# Substitutions in an antibody Fv against a WYL domain-containing protein

Our target is a WYL domain-containing protein from the Patescibacteria group: MYHNIHEPITVAGIYEHGRFRPIKFRWQQQLFTITQICSVHDFRDGSIHKRRFSVMAKDTVYLLEFNRQQEHWFLEELWVES

Our starting Fv, numbered sequentially along each chain: VH: EVQLQESGPGLAKPSQTLSLTCSVTGSSVTSRYWNWIRKFPGNKLEYMGYISYSGSTFYNPSLKSQISITRDTSKNHYYLQLNSVTTEDTATYYCARNSRRSFQPKVWGTGTTVTVSS VL: DIVLTQSPASLPVSLGQRATISCRASKSVSYSDINFIHWYQQKPGQPPKPLIYLNSKLFSGVPARFSGSGSGTDFTLNIHPVEEEDAATYYCQHSYSPLPTFGGGTKLEIK

Here is the predicted structure of the unmutated complex.
Amino acid sequence: MYHNIHEPITVAGIYEHGRFRPIKFRWQQQLFTITQICSVHDFRDGSIHKRRFSVMAKDTVYLLEFNRQQEHWFLEELWVES
Amino acid sequence: EVQLQESGPGLAKPSQTLSLTCSVTGSSVTSRYWNWIRKFPGNKLEYMGYISYSGSTFYNPSLKSQISITRDTSKNHYYLQLNSVTTEDTATYYCARNSRRSFQPKVWGTGTTVTVSS
Amino acid sequence: DIVLTQSPASLPVSLGQRATISCRASKSVSYSDINFIHWYQQKPGQPPKPLIYLNSKLFSGVPARFSGSGSGTDFTLNIHPVEEEDAATYYCQHSYSPLPTFGGGTKLEIK
């Protein structure tokens, strides 16, 4: 089941050799531990460079979006398979 | 448990529109990413495109002017339409569902061979 | 577009030996330590069977004699020891960009 969210989130991770790897995110006051990064895609929204991470946490796939210029994160979508 | 099965005409003539059906059992076409991939006689694989759980599509840019991927959620089918085919479109066509853990075709149909010739 | 070049195209190998199949990408298919490369086995008359995802992770039911390694642009599939049922064509595939592409295939033959 697919859900369109578009909500700000907090993301924690590590930098390794100039690359950020998300490890956890907080959404609606819940903490989610990322168990796998399923895909990483860069794209542009006008002049704004963005990066999307498809990640797995608690058997749900979340689409996390990073604005590379403003350095803020949104949860765009989630998808639950029953 | 999850099964995909392609069906199509087997034979097409140049300039015709090729229409293929993927029949899906054991999973909903609204649950994941659903792909079309083809294998040419020389054993080269080509990714053609997908329809996502939301109904969004992505097409290989080399096919963008010819290809359409649609679905019928009530029948639990998804479709490939390829316009203006040539002999170069002769291939075995596969439908496939992506893995949940990777962006990769995982569960494949058995394939259907389409020959395009005069 | 990312091109995957497999080598060799044909690989004769004796039973019990090691088969090493190379896949080289025209651009990096890695993000951090995550490698978006996958491997398939295809036998005649069958669809591709997934073996390995994200470079090194085996799908359920795939024997431990299959392994993947590498990073960035250079990846390998190893089969050790090679068994008779391993005669097949092997493909690599990346999922790093919106357009996934496949390598040209490597035909493993038992001598």

Every structure and outcome here is a prediction from modelling, not a laboratory measurement.

## Light D33->L and Y96->F

We begin with light D33->L and Y96->F. The aspartate forms a salt bridge with target R21 but sits near the like-charged E16, while the tyrosine brushes target R19, V40 and H41.

What follows for predicted binding is no net effect. The leucine rests against target E16 and H17, and the phenylalanine still grazes V40 and H41. Losing an attraction and a repulsion together may even out. The starting design remains our incumbent, the best so far.

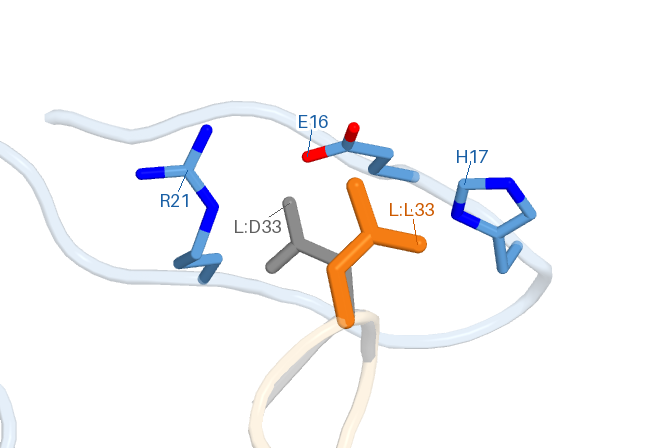
Light D33->L near target E16, H17 and R21, with the old side chain gray, the new one orange and target residues blue. Throughout, dashed lines are the polar contacts of just the one model drawn; a bond that most other predictions lack is treated as absent in the text.

## Light S97->A

Light S97->A replaces a serine that just reaches target H41.

This variant's predicted grip is no tighter or looser than before. The alanine makes no lasting contact, while light S32 gains a hydrogen bond to target E16's backbone. The lost hydroxyl seems dispensable, and the incumbent stays.

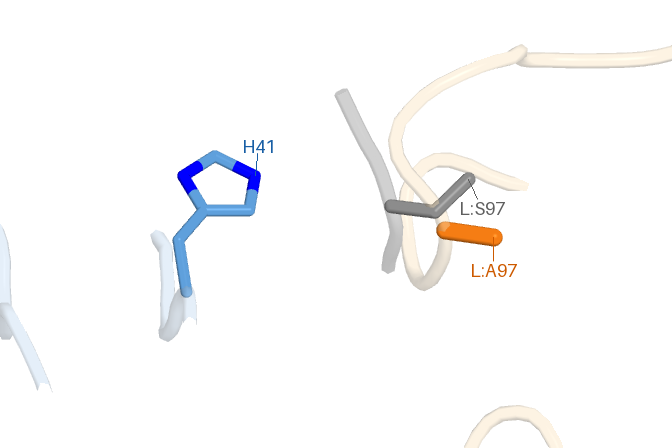
Light S97->A beside target H41.

## Heavy S31->P and light F36->Y

Now take heavy S31->P with light F36->Y. The serine's backbone hydrogen-bonds to target W79, and the phenylalanine lies against target S39 and V40.

The modelled affinity trails the incumbent's by far. Proline, which has no backbone NH, loses that bond. The tyrosine bonds to target I37's backbone but gives up V40. Either could be responsible, and we keep neither.

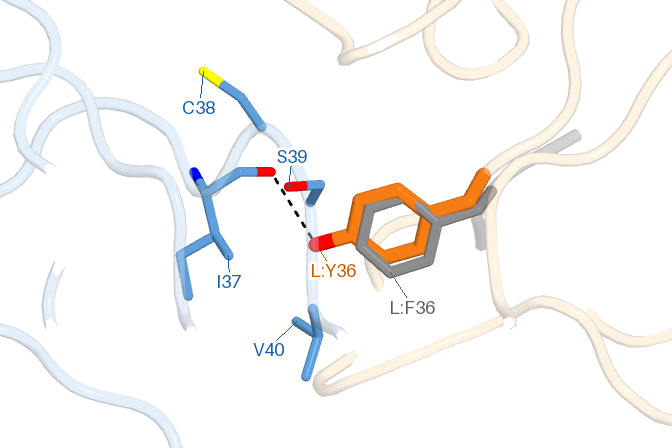
Light F36->Y with target I37, C38, S39 and V40.

## Heavy R100->N and light F36->E

Heavy R100->N accompanies light F36->E. The arginine leans on target W79, bonds to D59's backbone and forms a salt bridge with E81; the phenylalanine covers target S39 and V40.

In terms of predicted binding, this is a large step backward. The antibody cannot be placed reliably, so we have no contacts to interpret and cannot divide the blame. The incumbent stands.

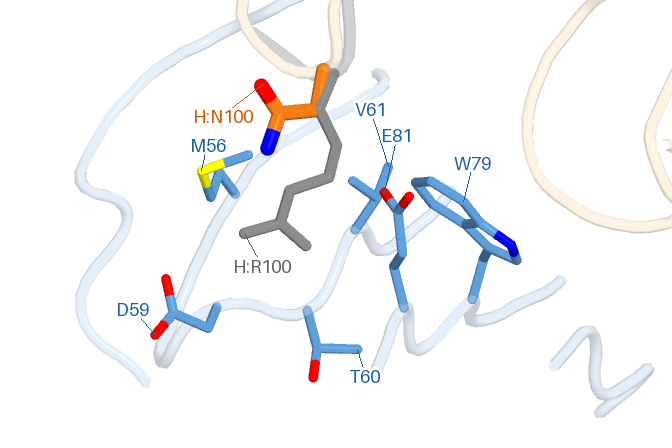
Heavy R100->N, laid onto the earlier design's pose, near target D59, W79 and E81.

## Light S97->G and L99->F

Consider light S97->G and L99->F. The serine skims target H41, and the leucine has no regular partner on the target.

The binding outlook is likely neutral. Neither new residue engages the target consistently, which probably explains the indifference. We keep the incumbent.

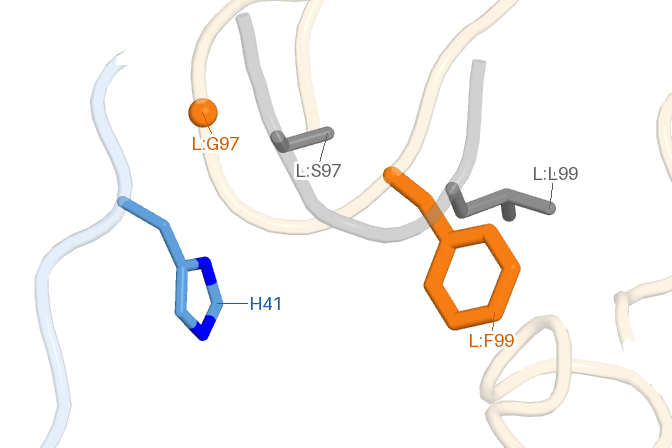
Light S97->G and L99->F, shown with target H41.

## Heavy Y53->W

The binder is next changed by heavy Y53->W. This tyrosine meets target Y2 and hydrogen-bonds to E77.

Predicted binding is essentially unchanged. Tryptophan preserves both interactions and also lies against target N4 and E77. There seems to be room for a larger ring but little reward, so the incumbent remains.

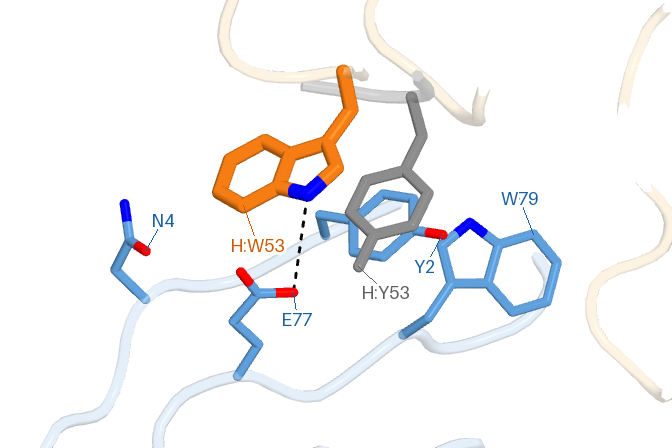
Heavy Y53->W among target Y2, N4, E77 and W79.

## Heavy S31->R and light S32->H

Here we pair heavy S31->R with light S32->H. The heavy serine has its backbone bond to target W79; the light serine sits lightly against target E16, R19 and R21.

The variant's computed grip is looser than before. The arginine loses the W79 bond and only grazes target M1. The histidine spreads over target E16, R19, F20 and R21, but neighboring light Y31 lets go of target R51. Those losses may outweigh the added contact, and both substitutions are dropped.

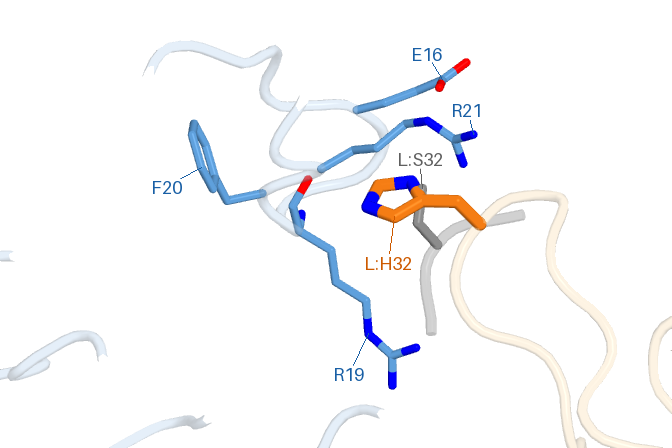
Light S32->H with target E16, R19, F20 and R21.

## Light Y31->W

Light Y31->W alters a tyrosine nestled among target R19, F20, V40, R51 and F53, with hydrogen bonds to R51 and F20's backbone.

The expected affinity about equals the incumbent's. Tryptophan loses the R51 hydrogen bond but keeps the backbone bond and most of the packing. An aromatic ring that donates a hydrogen bond may be what matters. We stay with tyrosine.

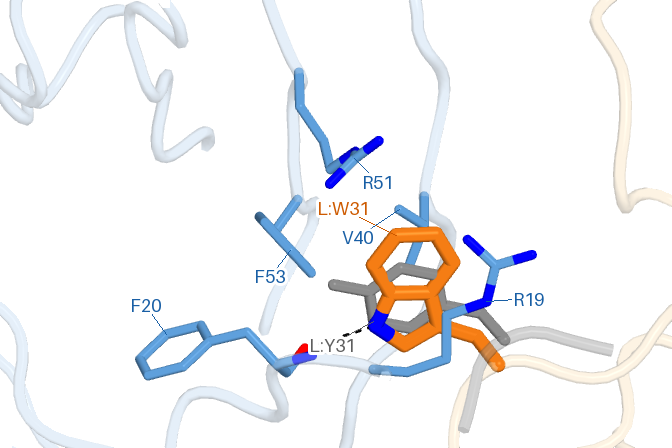
Light Y31->W among target R19, F20, V40, R51 and F53.

## Heavy Y53->F and R101->E

Now we combine heavy Y53->F and R101->E. The tyrosine touches target Y2 and bonds to E77. The arginine contacts target M56, and its backbone bonds to Q36.

For predicted binding, this is an improvement over the incumbent. Phenylalanine gives up the hydrogen bond but settles against target Y2, H3, N4 and E77. Glutamate keeps the Q36 bond and leaves M56. A better-seated ring or the charge reversal could explain the gain. Both enter the new incumbent.

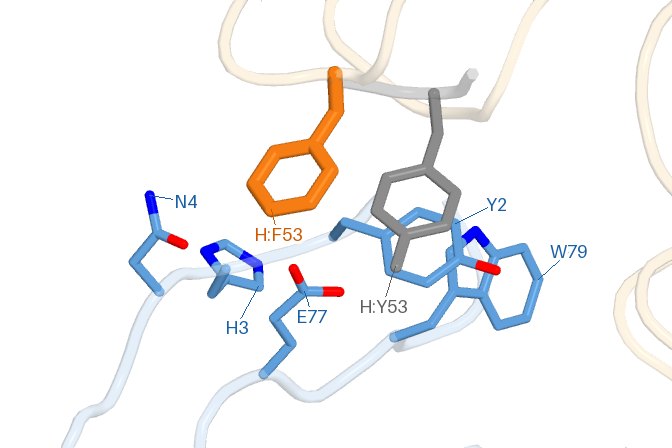
Heavy Y53->F with target Y2, H3, N4, E77 and W79.

## Light F36->E

Light F36->E comes alone this time. The incumbent's phenylalanine covers target C38, S39 and V40.

The binding outlook is likely negative, and strongly so. Again no trustworthy pose emerges. A carboxylate probably cannot replace a ring against this uncharged stretch of strand, and it may have sufficed to undo the earlier pair. Phenylalanine stays.

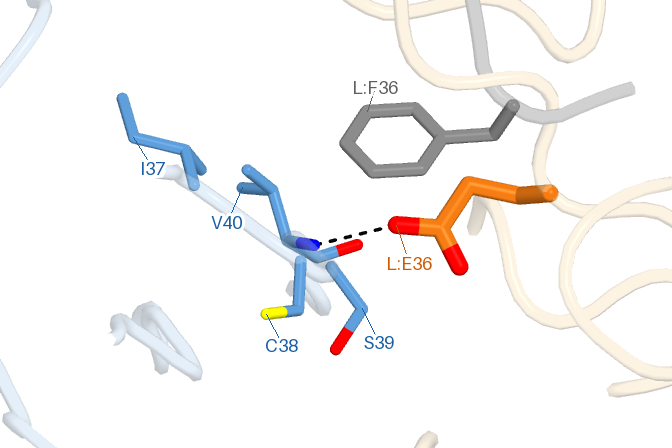
Light F36->E beside target I37, C38, S39 and V40.

## Light S32->T

We change the binder by light S32->T, where serine only brushes target E16, R19 and R21.

What follows for predicted binding is enhancement. Threonine makes fuller contact with those same residues, although heavy R100 slips off target V61. The added methyl plausibly fills a small gap without histidine's bulk. This variant becomes the incumbent.

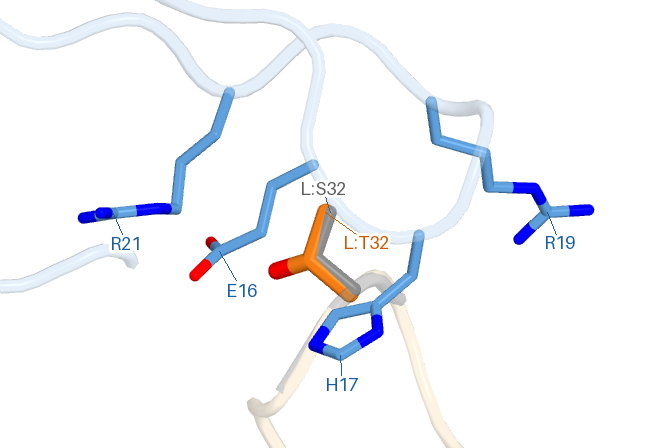
Light S32->T near target E16, H17, R19 and R21.

## Heavy Y33->K

Heavy Y33->K replaces a tyrosine that rests on target Y2 and hydrogen-bonds to E77.

This variant's modelled grip is looser than before. Lysine finds no stable partner, not even the acidic E77. Heavy S31 also loses its hold on target M1 and Y2, despite heavy R32 gaining a salt bridge to target E81. The ring may help organize this corner, and we retain it.

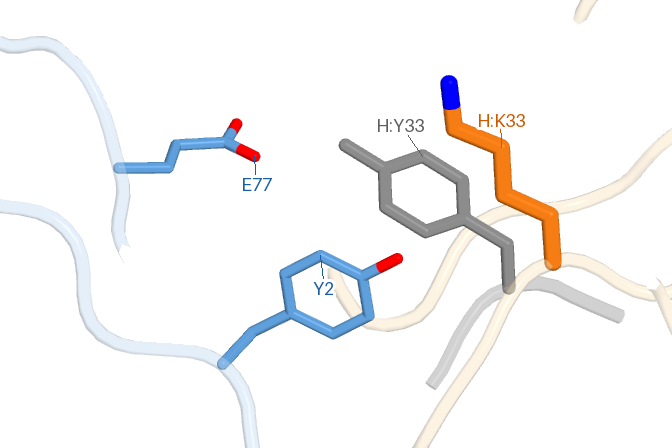
Heavy Y33->K with target Y2 and E77.

## Heavy F103->Y and light L54->I

Next come heavy F103->Y and light L54->I. The phenylalanine grazes target S39, and the leucine sits against target Q36.

The predicted affinity falls short of the incumbent's. Tyrosine gains contact with target S39 and S54, while isoleucine only skims Q36 and I37. The cost could be a poorly accommodated hydroxyl or the altered branching. Neither is carried forward.

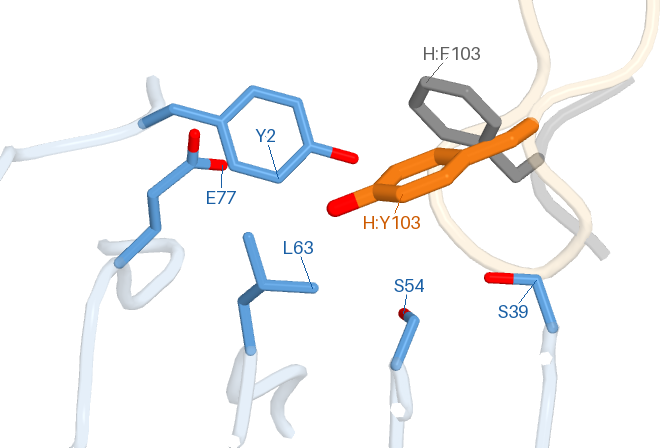
Heavy F103->Y near target S39 and S54.

## Heavy R100->P and light I34->T

Take heavy R100->P with light I34->T. By now the arginine simply leans on target W79, and the isoleucine contacts target I37.

In terms of computed binding, this is a step forward. Proline fits against target Y2, V61 and W79, and heavy E101 reaches target M56, while threonine retains only a light touch on I37. Proline may suit this hydrophobic patch and stiffen the loop, though we cannot separate the substitutions. Both join the incumbent.

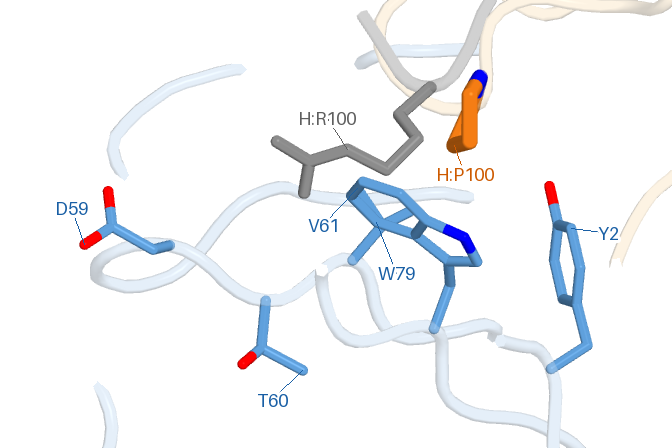
Heavy R100->P among target Y2, V61 and W79.

## Heavy Y33->N and S102->Y

Now consider heavy Y33->N and S102->Y. The tyrosine engages target Y2 and E77, and the serine just reaches target C38.

The binding outlook is likely negative, by a wide margin. Asparagine loses the E77 bond and most of its Y2 contact. The new tyrosine meets C38, but heavy P100 leaves target Y2 and V61, and heavy E101 loses its bond to target Q36. A displaced loop may compound the missing ring. The incumbent holds.

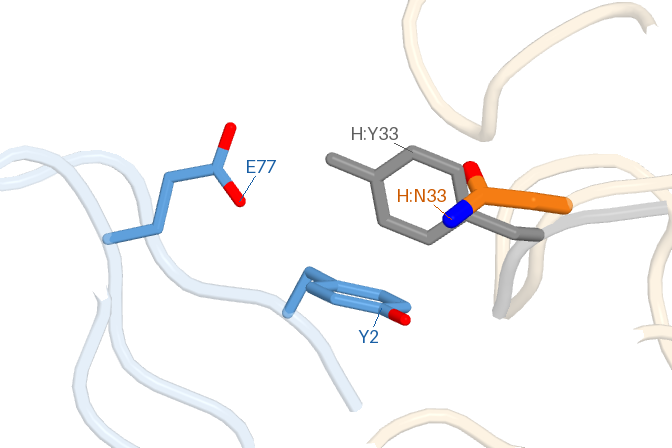
Heavy Y33->N beside target Y2 and E77.

## Heavy P100->E and light D33->I

The binder is changed by heavy P100->E and light D33->I. The proline touches target Y2, V61 and W79; the aspartate now only grazes target R21.

What follows for predicted binding is impairment. Glutamate hydrogen-bonds to Y2 and keeps W79 but loses V61, while isoleucine rests against R21. Since leucine at light 33 seemed tolerated earlier, losing proline is the likelier cause, though this is unproven. We keep neither.

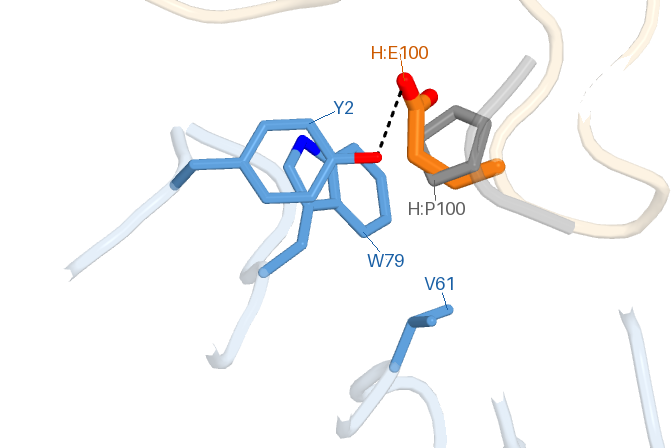
Heavy P100->E with target Y2, V61 and W79.

## What this target wants

Our best design carries heavy Y53->F, R100->P and R101->E with light S32->T and I34->T. It is predicted to bind far better than the start, with a confidently modelled interface.

Its sequence is: VH: EVQLQESGPGLAKPSQTLSLTCSVTGSSVTSRYWNWIRKFPGNKLEYMGYISFSGSTFYNPSLKSQISITRDTSKNHYYLQLNSVTTEDTATYYCARNSPESFQPKVWGTGTTVTVSS VL: DIVLTQSPASLPVSLGQRATISCRASKSVSYTDTNFIHWYQQKPGQPPKPLIYLNSKLFSGVPARFSGSGSGTDFTLNIHPVEEEDAATYYCQHSYSPLPTFGGGTKLEIK

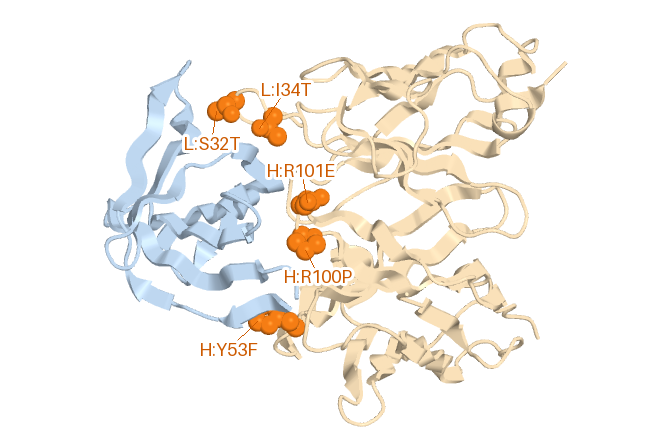
The final complex, target pale blue and binder pale orange, with side chains that differ from the start as orange spheres.

The predictions favor aromatic anchors. Light 31 takes tyrosine or tryptophan among target R19, V40, R51 and F53, and light F36 covers target C38 through V40. Heavy Y33 and F53 gather around target Y2 and E77.

Beside those anchors, they favor compact residues: threonine at light 32 against target R21, proline at heavy 100 against target Y2, V61 and W79, and serine at heavy 31, its backbone bonded to target Y2. Heavy E101 and light L54 hold target Q36. Remember that heavy F53, P100 and E101 and light T34 each arrived in a pair, so their individual credit is uncertain. Light 97 and 99 appear to matter little.

The clearest things to avoid are glutamate at light 36 and losing the ring at heavy 33. Paired variants also counsel caution about replacing heavy S31 or adding bulk at heavy 102 and 103. Across these predictions, extra contact tends not to pay when an established anchor is disturbed.